Design review of a nanobody against Rpo4

The target was DNA-directed RNA polymerase subunit Rpo4 from Thermofilum sp.

Target sequence: MAHASVSAGCPAVTYISRGLNTLPGSGGSPMKVLNERLVPLPVVARILEEESRKRELSSIEAITLEYAKKFSKFAADDAEELLNELESAGLPTEVAVQIVNVAPETEAELRTILAPLSRTFTADDIKRILSLVIKYKRKEVE

Starting nanobody, numbered sequentially rather than by an antibody scheme: QVQLVESGGGLVQAGGSLRLSCAASGSIISLYLTGWYRQAPGKQRELVAAINMFDEINYADSVKGRFTLSRDNAKNTVYLQMNSLKPEDTAVYYCNVKQSRDYWGQGTQVTVSS

The predicted pose of the binder on its target:
Amino acid sequence: MAHASVSAGCPAVTYISRGLNTLPGSGGSPMKVLNERLVPLPVVARILEEESRKRELSSIEAITLEYAKKFSKFAADDAEELLNELESAGLPTEVAVQIVNVAPETEAELRTILAPLSRTFTADDIKRILSLVIKYKRKEVE
Amino acid sequence: QVQLVESGGGLVQAGGSLRLSCAASGSIISLYLTGWYRQAPGKQRELVAAINMFDEINYADSVKGRFTLSRDNAKNTVYLQMNSLKPEDTAVYYCNVKQSRDYWGQGTQVTVSS
Repeated sequence: MAHASVSAGCPAVTYISRGLNTLPGSGGSPMKVLNERLVPLPVVARILEEESRKRELSSIEAITLEYAKKFSKFAADDAEELLNELESAGLPTEVAVQIVNVAPETEAELRTILAPLSRTFTADDIKRILSLVIKYKRKEVE
Repeated sequence: QVQLVESGGGLVQAGGSLRLSCAASGSIISLYLTGWYRQAPGKQRELVAAINMFDEINYADSVKGRFTLSRDNAKNTVYLQMNSLKPEDTAVYYCNVKQSRDYWGQGTQVTVSS
């Protein structure tokens, strides 16, 4: 079951996507294993749109879908690619998801997102992170 | 598309040195986690060394102090300096760039004789 939450005072939304697994041959236990991960808003929108075609969404899920659609800055596939690249660059998932949600255009915007990390980022680090975001903004225009 | 070309492998005596090179085209490797994996016959591919966008390098415990990863951004190339080689280091070495998906080179054979 998909589960989403909205952070107060921040334009970014973190979402936990739950996967349902059945483990054949797992010692005779029918226990299902749930996978949880943070996903950016465009992926939240895709997940909830897919769920809405299978079942009626709860009121919380419906509000979350409306929010995710309104504030998404990328198509879901582009958001996943950007997230993977940010994580592959060495950023923690929580921060990478917020970068995808906000789609910062300036160093000041990006530094605000990075502030909870207690490390120093050089101007070159900041420019290089922004170049990844800009790569996907240009791709979206096409 | 990213294309990766490895070079520098070969046969070397135990205690010797080799320098592997990986030249990348299609993407600037300084933006991504880039490094080397190796696979010995009958074994799973394992991480040797990788460098991220912030110049932080992670080494496998088995190679720490003997191998040195470096990057030349002007040449879009990463290097693996392999010193004090042991027969256990014998493997095919693969260059890897992790972007939205993993890109791999063809592999270069390193053989360390006793």

All structures and effects described here came from computation, and none was measured by experiment.

Round 1 put Y32F, N52R and K98F into the starting design, and the variant was predicted to lose affinity. Y32 in CDR1 had hydrogen-bonded to target E85 and rested against L132, while N52 in CDR2 and K98 in CDR3 only grazed the target. Phenylalanine lacks the hydroxyl for that bond, but the variant could not be placed reliably, and no one mutation could be blamed.

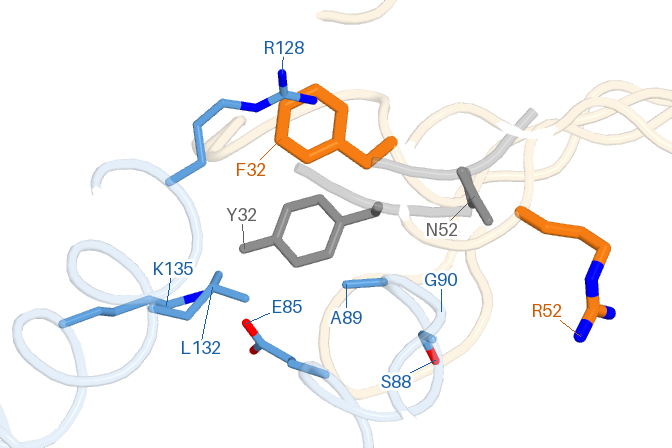
Y32F and N52R overlaid on the earlier pose near target E85, A89 and L132, with old side chains gray, new ones orange and target residues blue. Dashes in these pictures mark polar contacts in a single prediction; only those that persist from model to model count as bonds in the text.

Round 2 tried S30A alone, and its computed effect was to reduce binding. S30 in CDR1 had made only marginal contact with target R128, yet no dependable pose emerged with alanine. The serine hydroxyl may have mattered to the loop or to that arginine, though so faint a contact did not explain the loss.

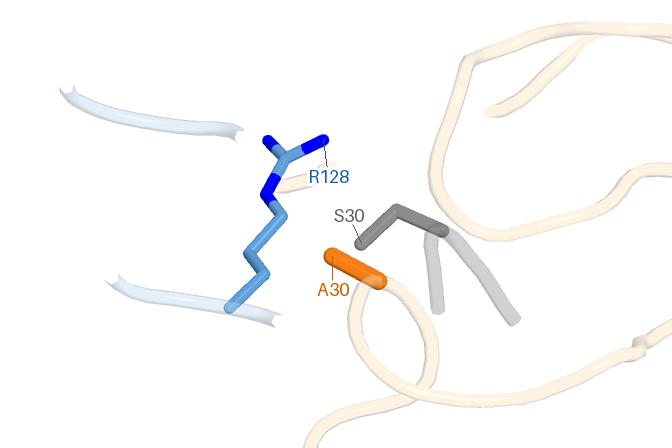
S30A beside target R128.

Round 3 tested Y32R, which on this prediction would make binding weaker. Arginine might in principle pair with target E85, but it gave no trustworthy pose. The tyrosine had offered both a hydrogen bond to E85 and a flat ring against L132, and a flexible, charged chain was probably a poor substitute.

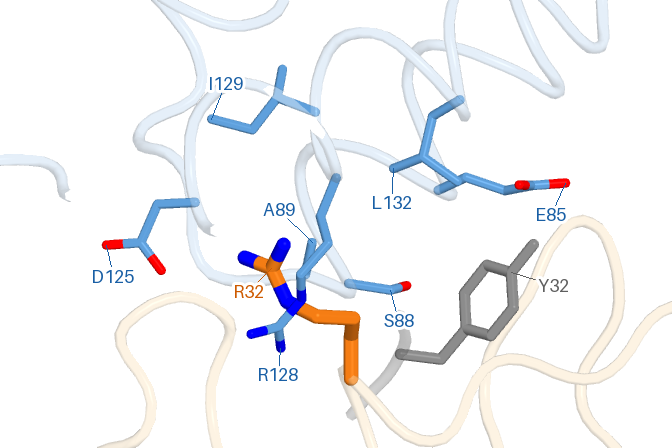
Y32R overlaid on the earlier pose near target E85, S88 and L132.

Round 4 combined L31Y, F54G and K98Q, and in the model the variant looked like a worse binder than the baseline. L31 had lain against target R128 and L132, and F54 in CDR2 had filled a site lined by target G90, L91, R119, F121, D125 and I129. Glycine would leave that site empty, a plausible cause, although the pose was uncertain and the mutations were not separated.

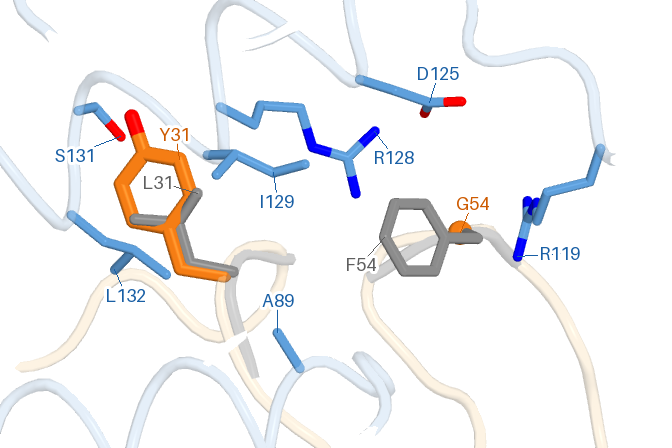
F54G and L31Y overlaid on the earlier pose near target R119, R128, I129 and L132.

Round 5 introduced L31W, L33Q and Q99K, and the predicted association improved greatly. W31 reached beyond leucine's contacts to target E85, A89 and I129 and hydrogen-bonded to the E85 backbone. Q33 kept the main-chain bond to target S88 while its side-chain contact moved to G90, and K99 in CDR3 kept a backbone bond to S88. Binder S30 also gained a hydrogen bond to target R128, though Y32 left target L132. This round could not apportion the gain, and all three mutations entered the baseline.

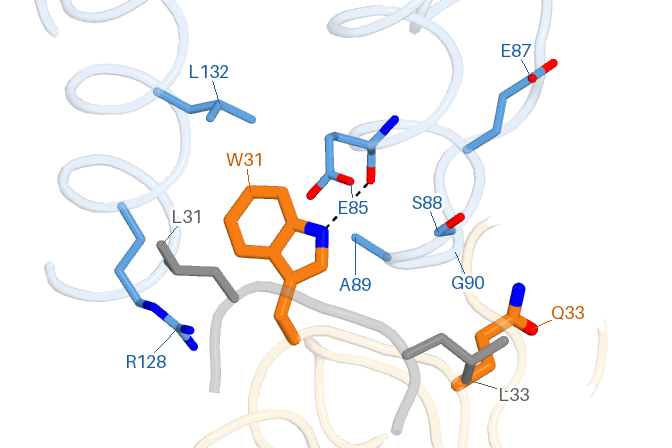
L31W and L33Q near target E85, S88, G90, R128 and L132.

Round 6 made S30Y, F54K and K98L, and the variant was expected to lose much of its affinity. No credible pose was found. Tyrosine replaced a small serine that was hydrogen-bonding to target R128, and lysine put a positive charge in a largely hydrophobic site next to target R119. Either could have been costly, and the loss of K98's light touch on target S88 could not be judged separately.

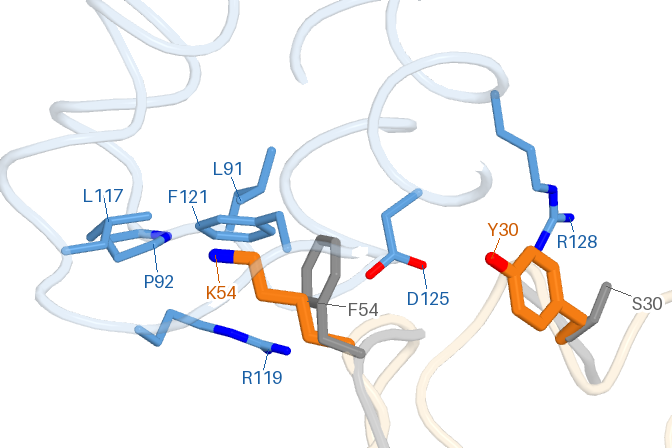
F54K and S30Y overlaid on the earlier pose near target L91, R119, F121 and R128.

Round 7 reversed one earlier mutation with W31L, and its modelled effect was to improve binding. Leucine touched only target R128, giving up tryptophan's broad coverage. However, binder Y32 returned to target L132 and gained a hydrogen bond to K135, and Q33 added a backbone bond to target S88. The indole may have crowded its neighbors despite its own contacts. The baseline now differed from the start only by L33Q and Q99K, so that pair was enough for the predicted gain.

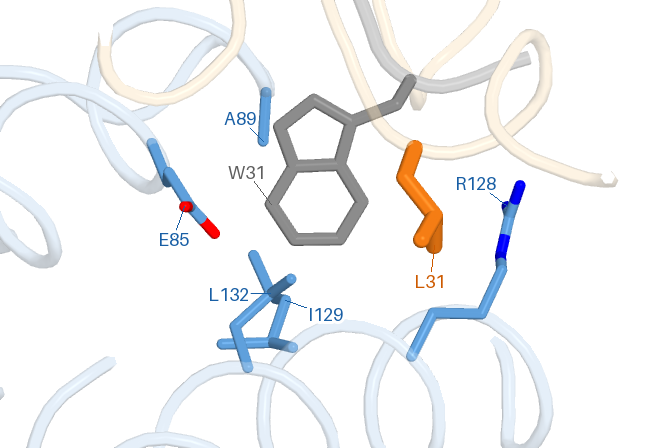
W31L among target E85, A89, R128, I129 and L132.

Round 8 brought together Y32R, N52R and E56S, which on this prediction would make binding much weaker. The variant had no reliable pose. It gave up the tyrosine's bonds to target E85 and K135, put a long side chain where N52 lay against target A89 and G90, and removed the salt bridge from E56 in CDR2 to target R119. The added positive charge may also have suited this arginine-bearing surface poorly.

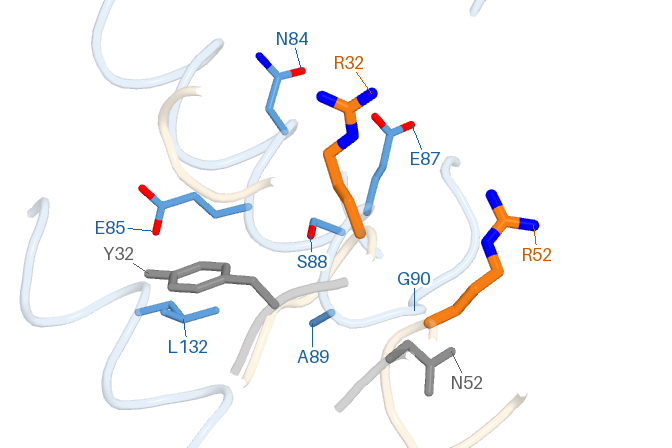
Y32R and N52R overlaid on the earlier pose near target E85, A89, G90 and L132.

Round 9 tried L31F, F54H and K99Y, and the variant looked like a far worse binder in the prediction. Aromatic rings replaced L31, which lay on target R128, and K99, which lay on target E85. Histidine offered a smaller, more polar ring to the site around target L91, F121 and I129. Crowding or poorer burial could have been responsible, but without a settled pose both remained conjecture.

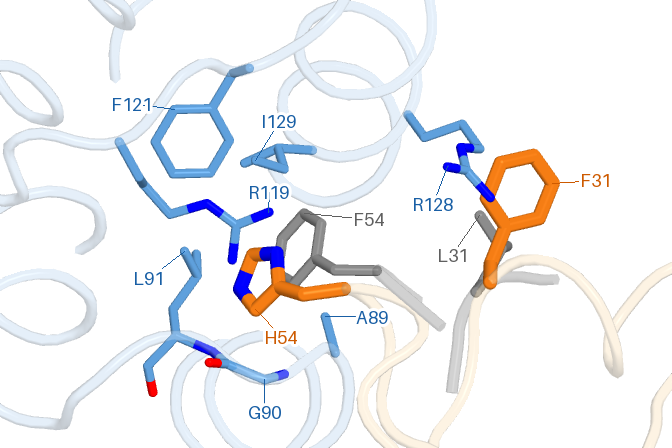
F54H and L31F overlaid on the earlier pose near target L91, F121, R128 and I129.

Round 10 made S30Q, Y32F and S100G, and the computed association deteriorated sharply. F32 still lay against target E85 and L132 but lost the hydrogen bonds to E85 and K135. Q30 touched target R128 without the former backbone bond. G100 in CDR3 traded serine's contacts with target E81, N84 and E85 for a backbone bond to S88. Binder N52 also slipped off target A89 and G90. Together these changes suggested that ring contact alone could not make up for the lost polar interactions.

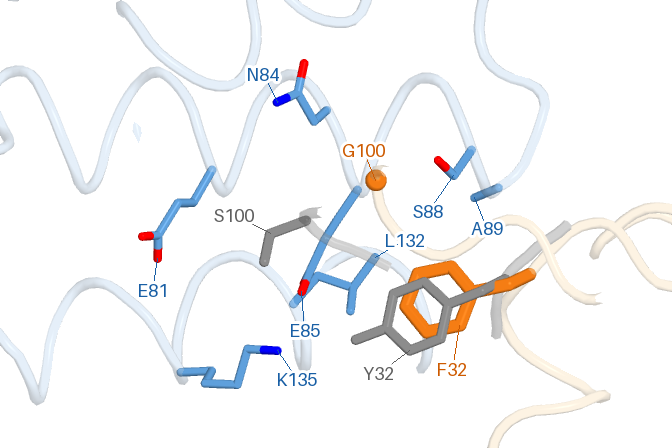
Y32F and S100G near target E81, N84, E85, L132 and K135.

Round 11 tested K99E by itself, and the variant was predicted to lose affinity. Lysine had lain against target E85, though close to the like charge of K135. Glutamate lost that contact and brought a negative charge near E85, and binder S30 lost its backbone bond to target R128. With opposite target charges on either side, position 99 appeared awkward for either sign, and more so for an acid.

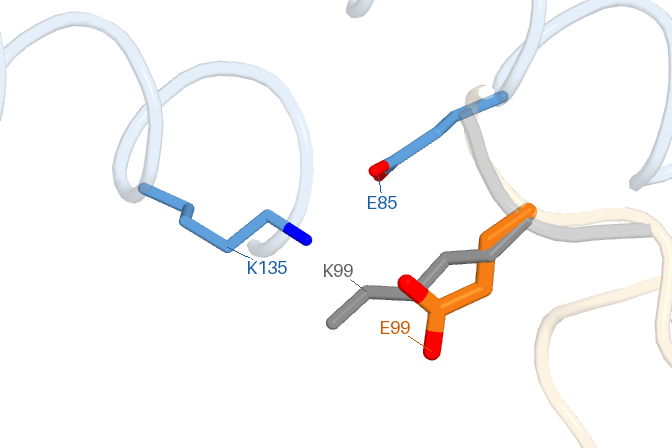
K99E near target E85 and K135.

Round 12 combined Q33L, M53L and K99E, and the computed effect was a large reduction in binding. Q33 had made backbone bonds with target S88. M53 in CDR2 had made them with target A89 and R128 while also touching I129. Leucine can form the same main-chain bonds but might position them differently. The pose was unresolved, and since K99E was already unfavorable, the cost of the leucines was unclear.

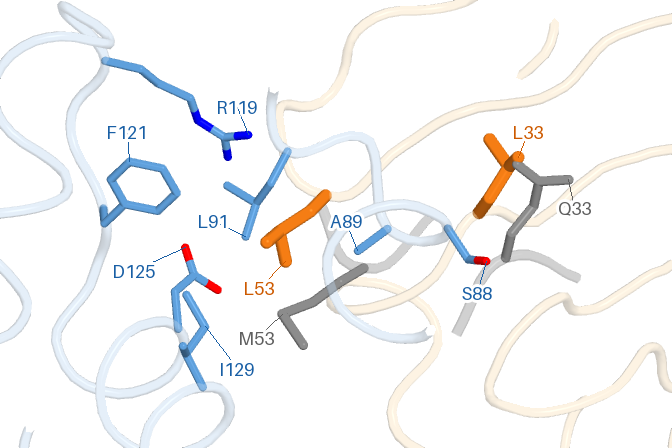
M53L and Q33L near target S88, A89 and I129.

Round 13 introduced Y32W, F54W and S100N, which on this prediction would make binding far weaker. The nanobody moved to a different site. W32 lay against target V43, R46 and I47 and bonded to E80, W54 lay near target I16, R18 and R37, and N100 touched target R46. The larger rings may not have fitted the original site, and the new contacts did not compensate.

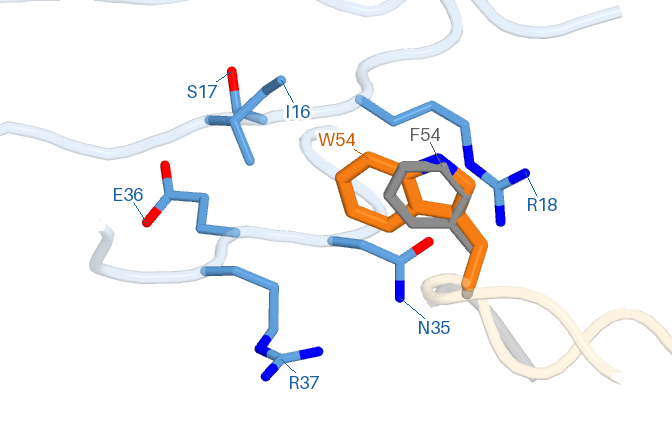
F54W near target I16, S17, R18, N35 and R37, with the old binder overlaid on the new pose.

Round 14 tried Y32S, K98R and S100A, and the modelled variant looked like a much worse binder than the baseline. S32 only brushed target S88, abandoning E85, L132 and K135. R98 touched target S88 without lysine's backbone bond, and A100 kept only faint contact with target E81, N84 and E85. Binder K99 gained a salt bridge to target E85, but this apparently could not offset the losses around it.

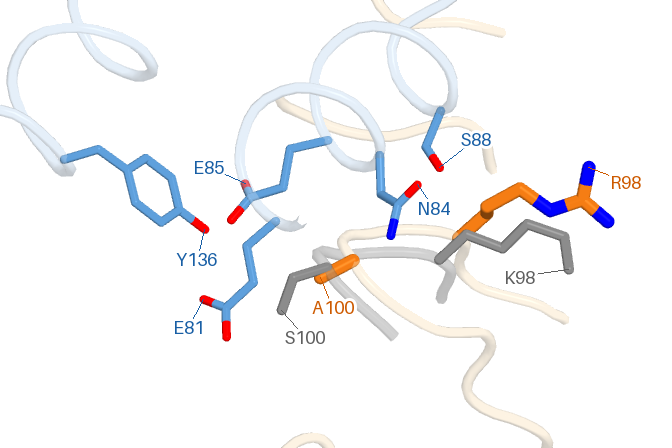
S100A and K98R near target E81, N84, E85 and S88.

Round 15 made Y32W, F54Y and S100G, and the predicted association deteriorated severely. The pose changed again, with W32 against target V43, R46, I47 and E80, Y54 against target S17, R18 and N35, and the G100 backbone bonded to target E50. Both relocated variants shared Y32W, which made it a suspect, but both had also changed positions 54 and 100.

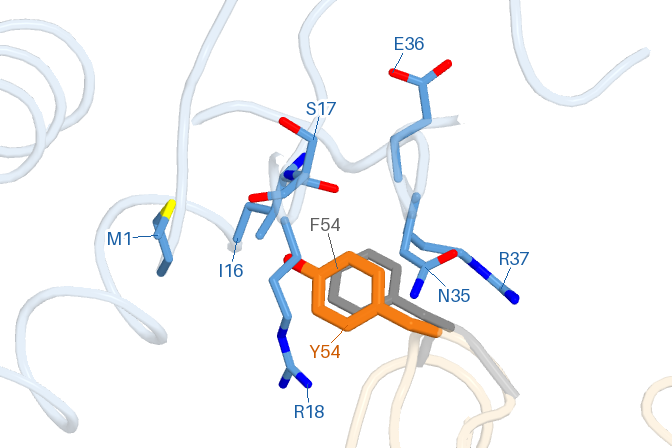
F54Y near target S17, R18 and N35, with the old binder overlaid on the new pose.

Round 16 combined I28D, Q33N and K99I, and the variant was expected to gain affinity. D28 in CDR1, like the isoleucine before it, made no lasting target contact. The shorter N33 preserved all of glutamine's interactions with target S88. I99 kept the contact with target E85 without placing a positive charge near K135, although binder S100 no longer touched E85. Relief of that repulsion was a plausible explanation, but no mutation was isolated. All three joined the baseline.

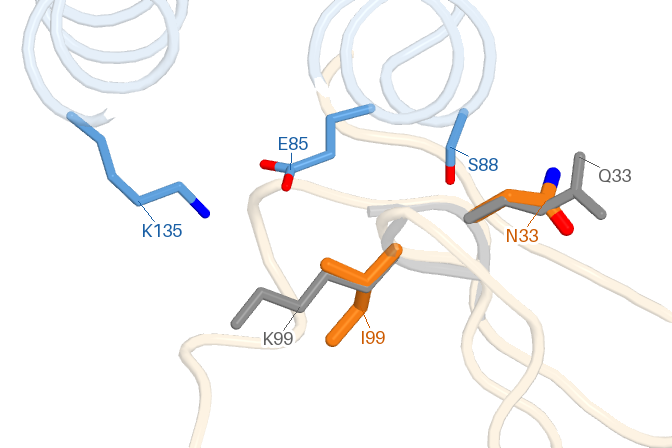
K99I and Q33N near target E85, S88 and K135.

Round 17 tested F54P alone, and its predicted effect was to reduce binding drastically. Phenylalanine had spanned target A89, G90, L91, R119, F121, D125 and I129, and with proline no convincing pose remained. Proline could not fill the same space and may also have distorted CDR2 next to the backbone bonds of M53.

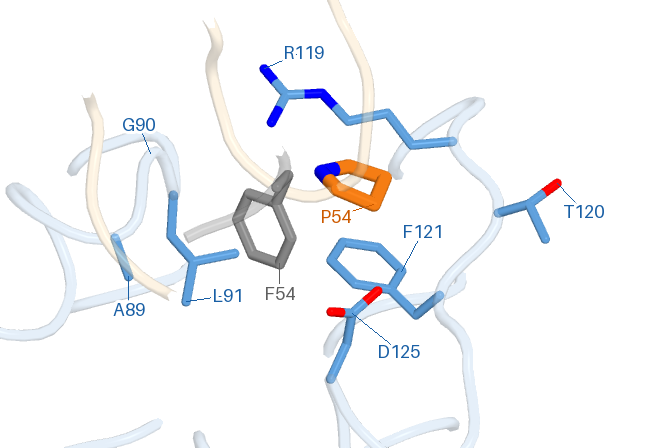
F54P near target G90, L91, R119, F121 and D125.

Round 18 made N33L, M53L and I99E, which on this prediction would make binding much weaker. L33 still touched target S88 but lost its backbone bonds there, whereas L53 reproduced methionine's contacts. E99 formed a salt bridge with target K135 but sat near the like charge of E85. Binder S30 and S100 also lost backbone bonds to target R128 and N84. The contacts pointed toward positions 33 and 99, without clearing M53L.

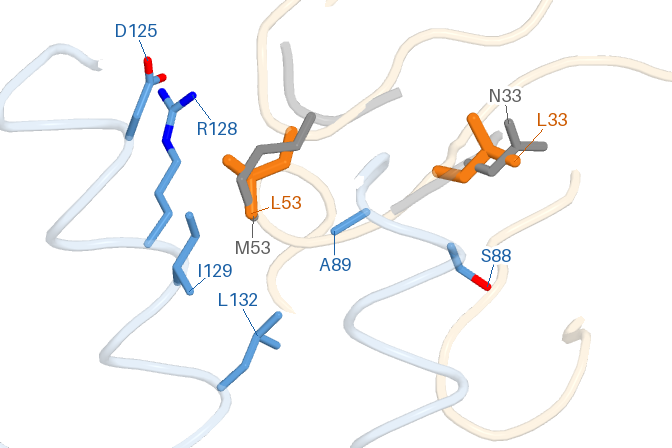
M53L and N33L near target S88, A89, R128 and I129.

The best design overall was the round 16 baseline, which differed from the start by I28D, L33N and Q99I. It was predicted to bind far better than the starting nanobody, with a confidently modelled interface.

Final sequence: QVQLVESGGGLVQAGGSLRLSCAASGSDISLYNTGWYRQAPGKQRELVAAINMFDEINYADSVKGRFTLSRDNAKNTVYLQMNSLKPEDTAVYYCNVKISRDYWGQGTQVTVSS

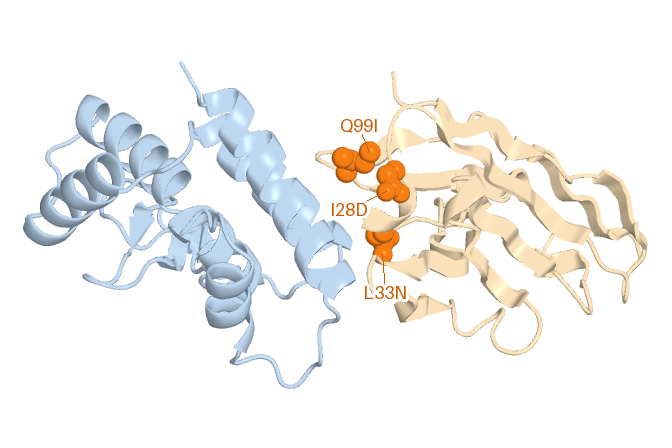
The whole final complex, with the target pale blue, the binder pale orange and the side chains that differ from the start as orange spheres.

The predictions favored a binder anchored by F54 in the site around target L91, F121 and I129, and by Y32, with its ring against target L132 and its hydroxyl toward E85. Every variant that replaced either residue fared worse, although only F54P and Y32R were tested alone. Backbone bonds from binder positions 33 and 53 to target S88 and A89 ran between these anchors, and the favored designs had a polar amide at 33 and methionine at 53.

Around that core, the predictions favored serine at binder position 30 and leucine over tryptophan at 31, both facing target R128. The best design had an uncharged isoleucine at 99, near target E85 and K135. It also retained N52 against target A89 and G90, E56 paired with target R119, K98 at target S88, and S100 by target E81 and N84, though these were only ever changed in combination. On the computed evidence, the things to avoid were an acid at 99, extra bulk at 31, and the loss of the serine at 30 or of either aromatic anchor.